# Side-chain substitutions in a minibinder against FtsE

The target is the bacterial cell division ATP-binding protein FtsE: MISFDKVSKVYQKDWVALQDITFNIDKGEFAFICGATGAGKTTLLKMIYKDEEPTHGTIKVLNQNLKDVKKKEIPIFRRKIGVVFQDFKLLQDRTLEENVAFSLEVTDTPAREVRKKLMEILTYLRLSHKKYAYPYQLSGGEQQKVAIARALVRDPYILLADEPTGNLDAKSSEEITSILEDINYKGTTVIMATHSISLVRKMKKRMLRIEDCRLVKDK

The starting minibinder is: SLRKRYFDWLREKGPEGEELIELYRNQKSLSDEEFDEFLVRFLEAFFEFEKENNIRRWFFRDFDE

Predicted starting complex, target first:
Amino acid sequence: MISFDKVSKVYQKDWVALQDITFNIDKGEFAFICGATGAGKTTLLKMIYKDEEPTHGTIKVLNQNLKDVKKKEIPIFRRKIGVVFQDFKLLQDRTLEENVAFSLEVTDTPAREVRKKLMEILTYLRLSHKKYAYPYQLSGGEQQKVAIARALVRDPYILLADEPTGNLDAKSSEEITSILEDINYKGTTVIMATHSISLVRKMKKRMLRIEDCRLVKDK
Amino acid sequence: SLRKRYFDWLREKGPEGEELIELYRNQKSLSDEEFDEFLVRFLEAFFEFEKENNIRRWFFRDFDE
Repeated sequence: MISFDKVSKVYQKDWVALQDITFNIDKGEFAFICGATGAGKTTLLKMIYKDEEPTHGTIKVLNQNLKDVKKKEIPIFRRKIGVVFQDFKLLQDRTLEENVAFSLEVTDTPAREVRKKLMEILTYLRLSHKKYAYPYQLSGGEQQKVAIARALVRDPYILLADEPTGNLDAKSSEEITSILEDINYKGTTVIMATHSISLVRKMKKRMLRIEDCRLVKDK
Repeated sequence: SLRKRYFDWLREKGPEGEELIELYRNQKSLSDEEFDEFLVRFLEAFFEFEKENNIRRWFFRDFDE
């Protein structure tokens, strides 16, 4: 599903963000990427969806070497990957349903089929009654659910979550984590970056620990 | 099929389940508002069905196939 082979990322002249990273993630896995803030977790995720290029090494995603993905093919490639951000990245001038449906507007899917996909995800997340609300009318937990809905609506093969509970209280954090676990149970490959070791231990999922720019543990 | 299994389950729920099957079959005649209301009811029942039957799928992937 995802393969890193001796991957390094160096910014500017000499700032090493990641060094000699090697791992594989299989279809249907739930894996944590753990490490302190600034350890390189976000950089690693960005290289998976091709927002960053590796300085050295080889990355394969969905059986494609990312080096061979041409610039014009990047949008098609990215449609296969959902991303959830710590700061939600919702369009503040759009409603909940508009934020989620935006990514479907460019497909040839019939309007009623688009509506079915949208309503399934919103009903699943218990947000259908707030479909006309704007982000400022939503709690942090609700905003993160909208971000998850947006990431899921195109039926991605891979869901990447970058510190998805970092701005949430404990109750909302438990809810979001449970949703990501359930998405994985339904067959989606999930990668969650977090600095919370206690969360990783509690969930008993595979852990990729990044320390000093290197992969120091893979269990 | 998944649709057949869900419809059989709905029929076992009685008149409310039969109503949802009828709305599904006539969904093109619904206004946009009625369609949304129908979808919420239909999908809530479907998630209950999934939980009871350990279904590991999204509705939109397989239901109409």

All structures and binding effects here are computed predictions, not measurements.

## Design 1: F59→Y

In the starting design, our first baseline, binder loop residue F59 rests against target E120 and makes a backbone hydrogen bond to it. If we introduce F59→Y, predicted binding holds steady. Tyrosine keeps both contacts, so its hydroxyl probably adds little, and the baseline stays.

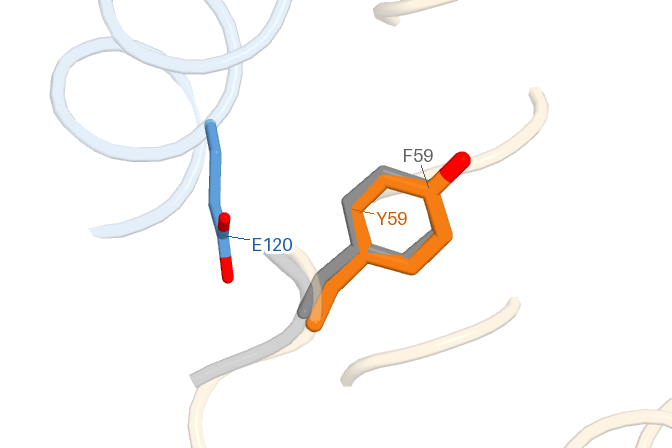
F59→Y beside target E120, with the old side chain gray, the new one orange and target residues blue. These views use one predicted model apiece and draw its polar contacts as dashes; the text follows the consensus of the predictions, so the two can differ.

## Design 2: D36→I + F59→L

D36, on binder helix 3, forms salt bridges with target R115 and K131, while F59 meets target E120. Our model suggests that the pair hinders recognition of FtsE. No reliable bound arrangement emerges. Isoleucine cannot form salt bridges, a plausible cost, but the loop substitution may contribute.

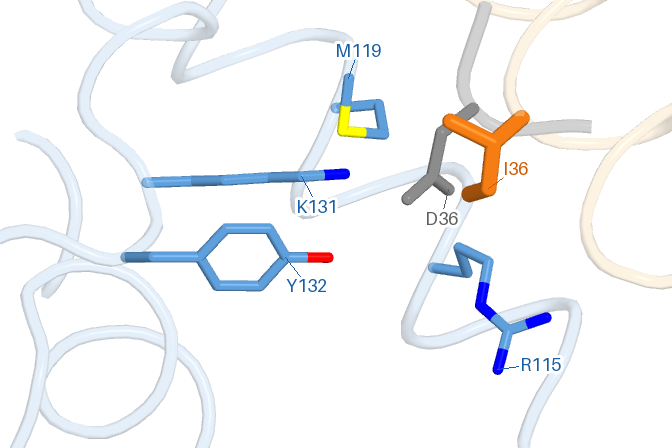
D36→I near target R115, M119, K131 and Y132.

## Design 3: E50→L

Farther along helix 3, E50 pairs with target K186. Following E50→L, FtsE is predicted to be bound worse than by the baseline. The binder's placement is uncertain, but leucine cannot complement lysine's charge, which suggests the salt bridge matters.

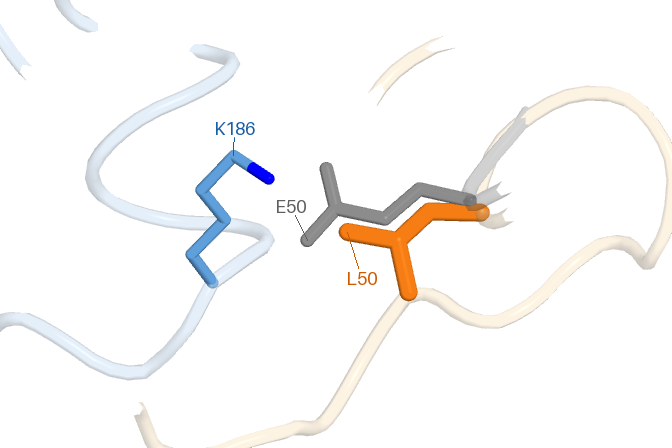
E50→L near target K186, with the variant overlaid on the baseline pose.

## Design 4: D32→A

D32, early in helix 3, makes a salt bridge with target R112. One would expect the D32→A variant to bind more weakly than the baseline. Its contacts cannot be assigned reliably; the likely problem is that alanine cannot pair with any nearby charge.

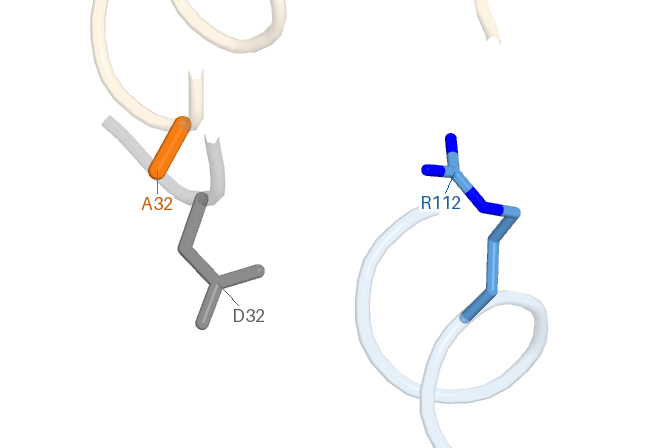
D32→A beside target R112.

## Design 5: F35→W

F35, on helix 3, lies against target R112, R115 and K116. F35→W appears beneficial to predicted binding, and it becomes the baseline. Tryptophan touches the same residues, and its broader ring probably covers their long, positively charged side chains better. The gain comes even though binder Q27 loses a hydrogen bond to target K116 and binder F60 loses contact with target I121.

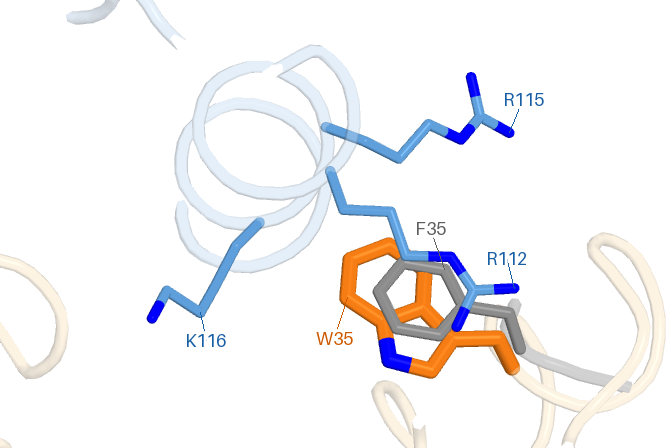
F35→W against target R112, R115 and K116.

## Design 6: D32→R + L43→F

D32 pairs with target R112, while L43, midway along helix 3, contacts target M119, E120 and T123. In silico, this combination should raise affinity greatly, and both substitutions carry forward.

F43 meets the same patch, perhaps filling it more completely. R32 lies against target R115 despite their like charges, and binder D36 gains contact with target M119. Target R112 loses the salt bridge and its hydrogen bonds to the binder backbone at Q27 and L30. Neither substitution is tested alone, so the credit cannot be divided.

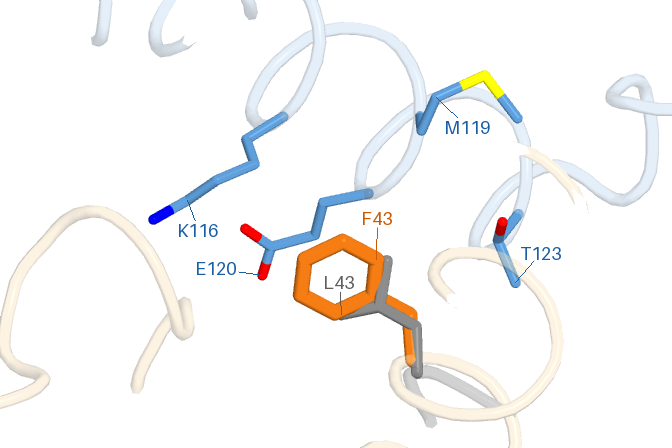
L43→F among target K116, M119, E120 and T123.

## Design 7: R32→P + W35→L

R32 touches target R115, and W35 covers target R112, R115 and K116. If we introduce R32→P + W35→L, we see much looser binding in the prediction. Neither new residue holds a lasting contact, and binder K28 ends up near the like charge of target R112. Proline may disturb the helix, while leucine offers far less surface than tryptophan.

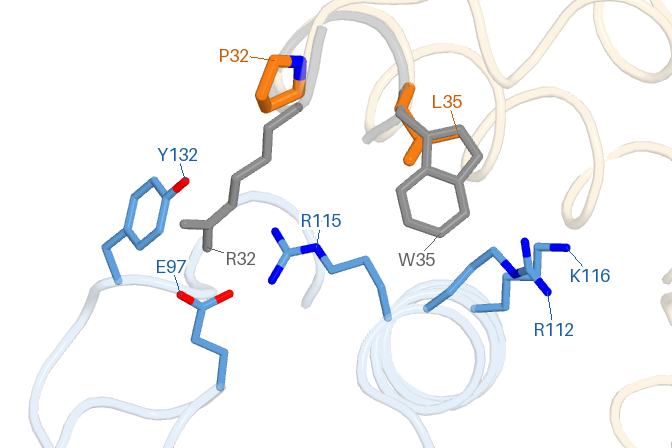
R32→P + W35→L near target E97, R112, R115 and K116.

## Design 8: R61→K

Binder loop residue R61 forms a salt bridge with target D155. Our model suggests that R61→K does not appreciably affect recognition. Lysine keeps the bridge and rests against D155, so either positive side chain seems adequate here. The baseline retains arginine.

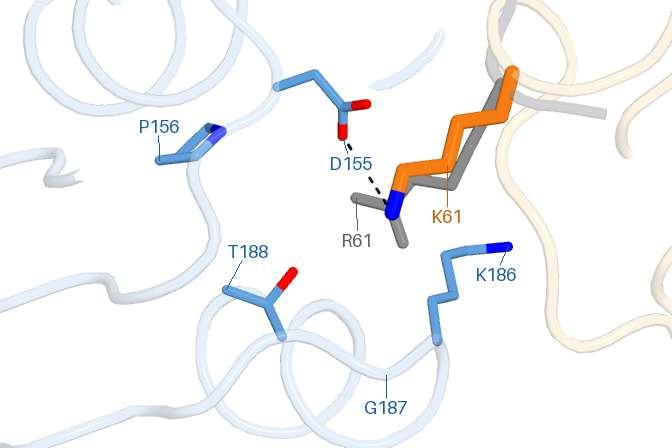
R61→K near target D155, K186 and T188.

## Design 9: R32→P + W35→F

Binder R32 and W35 both lean on target R115, with W35 also reaching R112 and K116. Following these substitutions, FtsE is expected to be bound far worse than by the baseline. No dependable pose results. Design 5 already favors tryptophan over phenylalanine, and proline, lacking a backbone amide hydrogen and a charge, may add to the loss.

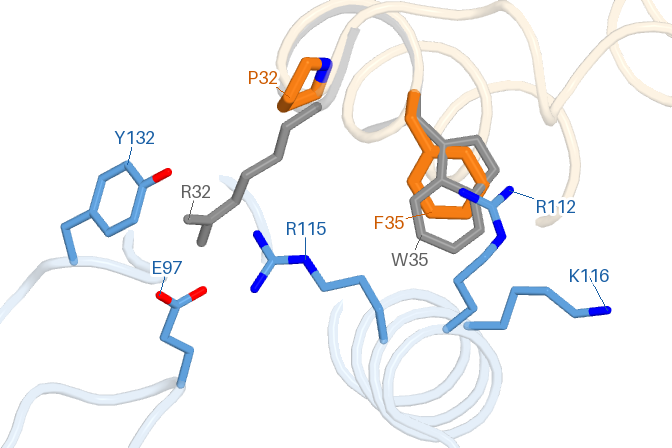
R32→P + W35→F overlaid on the baseline pose, near target R112, R115 and K116.

## Design 10: F47→M + F59→Q

F47, on helix 3, contacts target T123 and Y124, and the F59 backbone bonds to target E120. One would expect this variant to bind more weakly than the baseline. M47 keeps both neighbors, whereas Q59 has no persistent contact. That hints at the loop, although losing the ring at 47 could also matter.

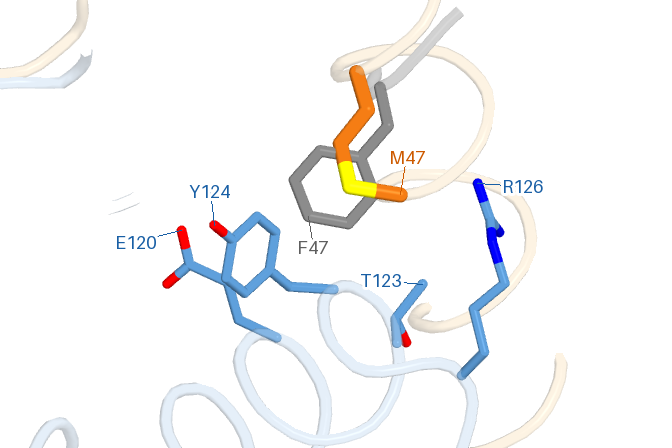
F47→M near target E120, T123, Y124 and R126.

## Design 11: F43→Y

F43 sits on target M119, E120 and T123. F43→Y appears inconsequential for modelled binding, so phenylalanine stays. Tyrosine preserves the packing and hydrogen-bonds to the target K116 backbone, while binder E33 and R56 gain hydrogen bonds to target Y132 and Y185, respectively. These bonds may only repay the cost of taking polar groups out of water.

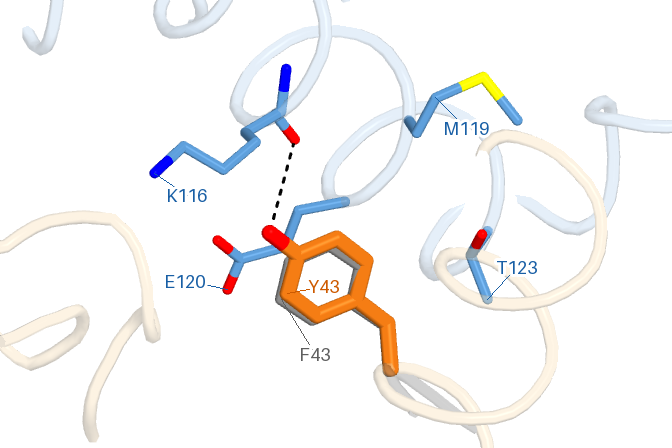
F43→Y among target K116, M119, E120 and T123.

## Design 12: E44→I + R57→V

E44, on helix 3, contacts target T123, and loop residue R57 only grazes target K186. In silico, the pair should raise affinity, and it joins the baseline.

I44 just brushes T123, but V57 makes a backbone hydrogen bond to K186. Binder R56 gains a salt bridge with target D182, and binder F47 and W58 gain contact with target E120. Removing a positive charge beside K186 may let the loop settle, though either substitution could be responsible.

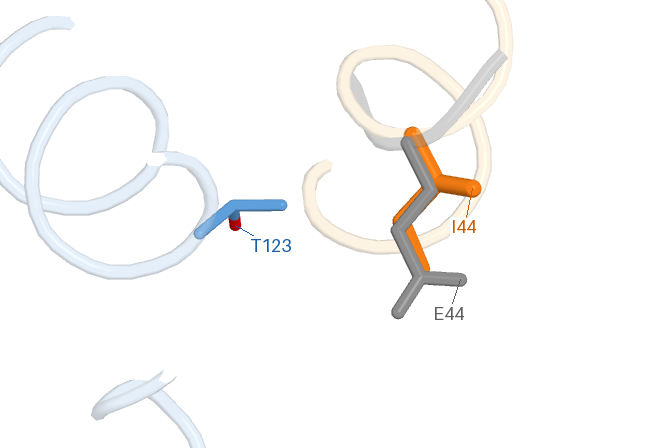
E44→I beside target T123.

## Design 13: I44→Q + F59→N

I44 lightly touches target T123, and F59 makes its backbone bond to target E120. If we introduce both substitutions, computed binding is much looser. Q44 packs against T123, but N59 loses the bond and merely skims target D155. The contacts that binder F47, R56 and W58 gained in design 12 disappear. An aromatic ring at 59 may help shape the loop, though position 44 could share the blame.

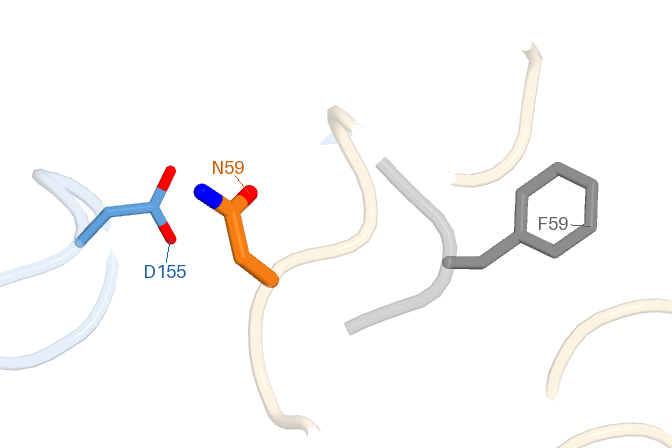
F59→N near target D155, with the old binder overlaid on the new pose.

## Design 14: R32→Y + V57→Q

In this baseline, R32 forms a salt bridge with target E97 while remaining near R115, and the V57 backbone bonds to target K186. Our model suggests that the pair severely hinders recognition. Y32 finds no stable partner, and Q57 scarcely reaches K186. Losing polar links in both helix and loop probably explains the drop.

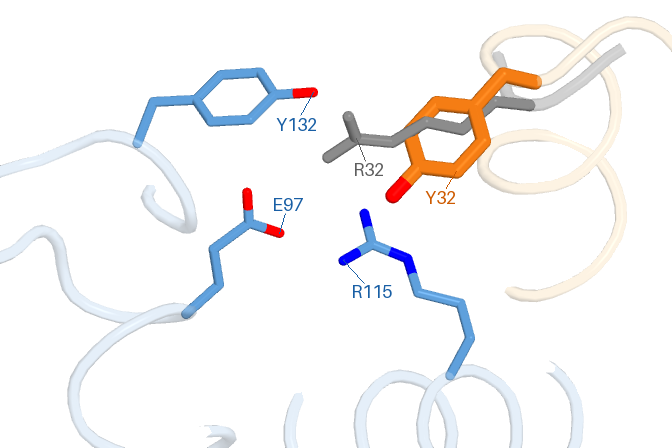
R32→Y near target E97, R115 and Y132.

## Design 15: W58→H + F60→N

Loop residue W58 nestles among target E120, I121, Y124, L152 and K186. Binder F60 contacts target K117, E120, I121 and D155, with a backbone bond to E120. Following these substitutions, FtsE is predicted to be bound far worse than by the baseline.

H58 touches target G187 and bonds to the K186 backbone. N60 keeps the K117 contact and E120 bond, adding a bond to the target V153 backbone. Binder F59 now meets target I121 and Y124, but these gains apparently cannot replace the burial of two large hydrophobic rings.

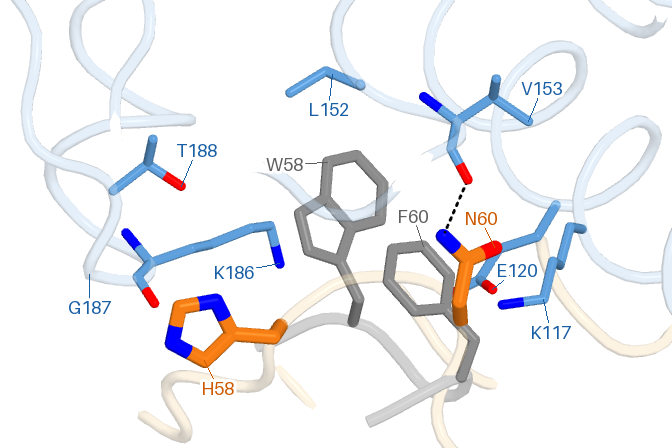
W58→H + F60→N among target K117, E120, L152, V153 and K186.

## Design 16: R32→E + R61→D

R32 pairs with target E97, while R61 pairs with target D155 and hydrogen-bonds to target T188 and the K186 backbone. One would expect this double charge reversal to bind far more weakly than the baseline. E32 makes no sustained contact, and D61 puts a negative charge beside D155. Lost salt bridges and added repulsion are the likely causes.

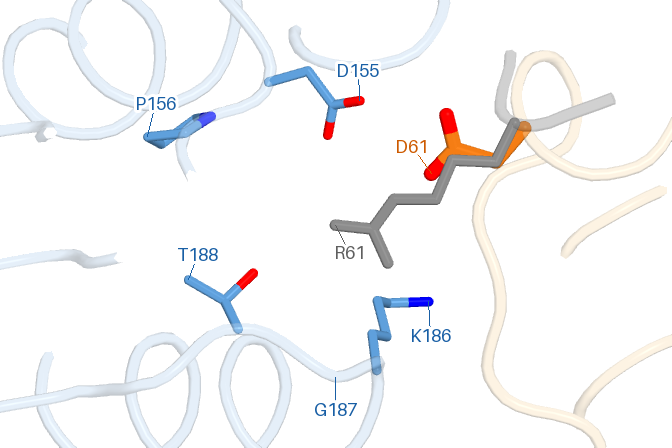
R61→D near target D155, K186 and T188.

## Design 17: F43→K + R61→K

F43 covers target M119, E120 and T123, and R61 engages target D155, K186 and T188. The pair appears highly detrimental to predicted binding. The binder shifts: K43 touches only T123, K61 disengages, and binder R56 and V57 lose their bonds to target D182 and K186. Because R61→K alone is neutral on an earlier baseline, replacing the ring at 43 with a charge is the likelier cause.

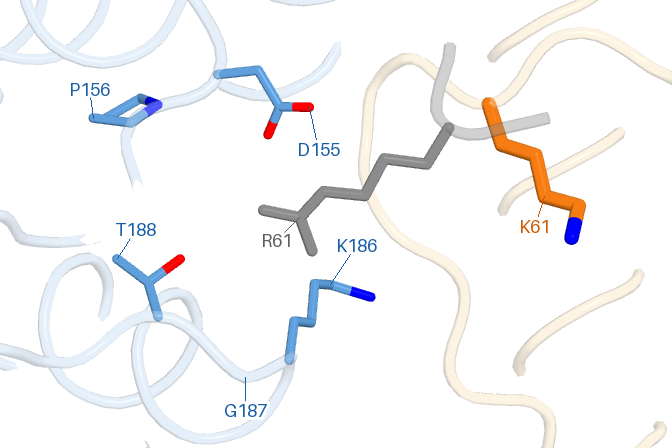
R61→K near target D155, P156, K186 and T188.

## What FtsE wants from a binder

Design 12 is the best overall and is predicted to bind far better than the start. It carries D32→R + F35→W + L43→F + E44→I + R57→V: SLRKRYFDWLREKGPEGEELIELYRNQKSLSREEWDEFLVRFFIAFFEFEKENNIRVWFFRDFDE

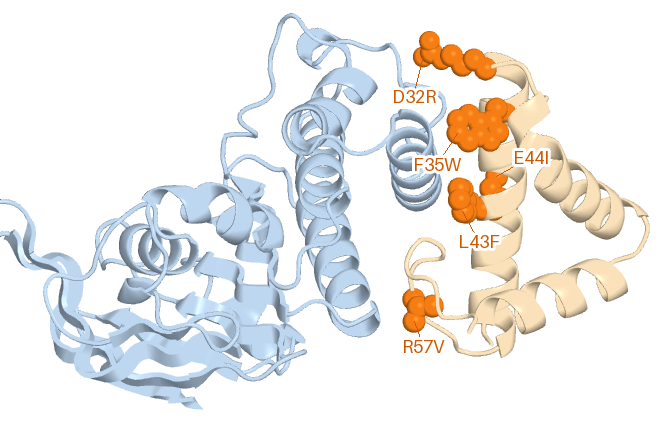
The final complex, with FtsE pale blue, the binder pale orange and side chains that differ from the start as orange spheres.

Along binder helix 3, the predictions favor large hydrophobic side chains facing the target helix that spans R112 to Y124: tryptophan at 35, phenylalanine or tyrosine at 43, and probably phenylalanine at 47, alongside the unvaried L39. Complementary charges border this strip, with binder R32 meeting target E97, D36 meeting target R115 and K131, and E50 meeting target K186.

In the binder loop, they favor aromatic residues at 58 to 60, backbone hydrogen bonds to target E120 and K186, and positive residues at 56 and 61 facing target D182 and D155. Valine at 57 is favored together with isoleucine at 44.

They disfavor removing the charges at binder 32, 36 or 50, shrinking W35, putting lysine at 43 or aspartate at 61, and trading loop aromatics for polar residues, though much of this evidence comes from paired substitutions. Extra hydrogen bonds do not necessarily improve predicted binding, especially when they cost hydrophobic packing.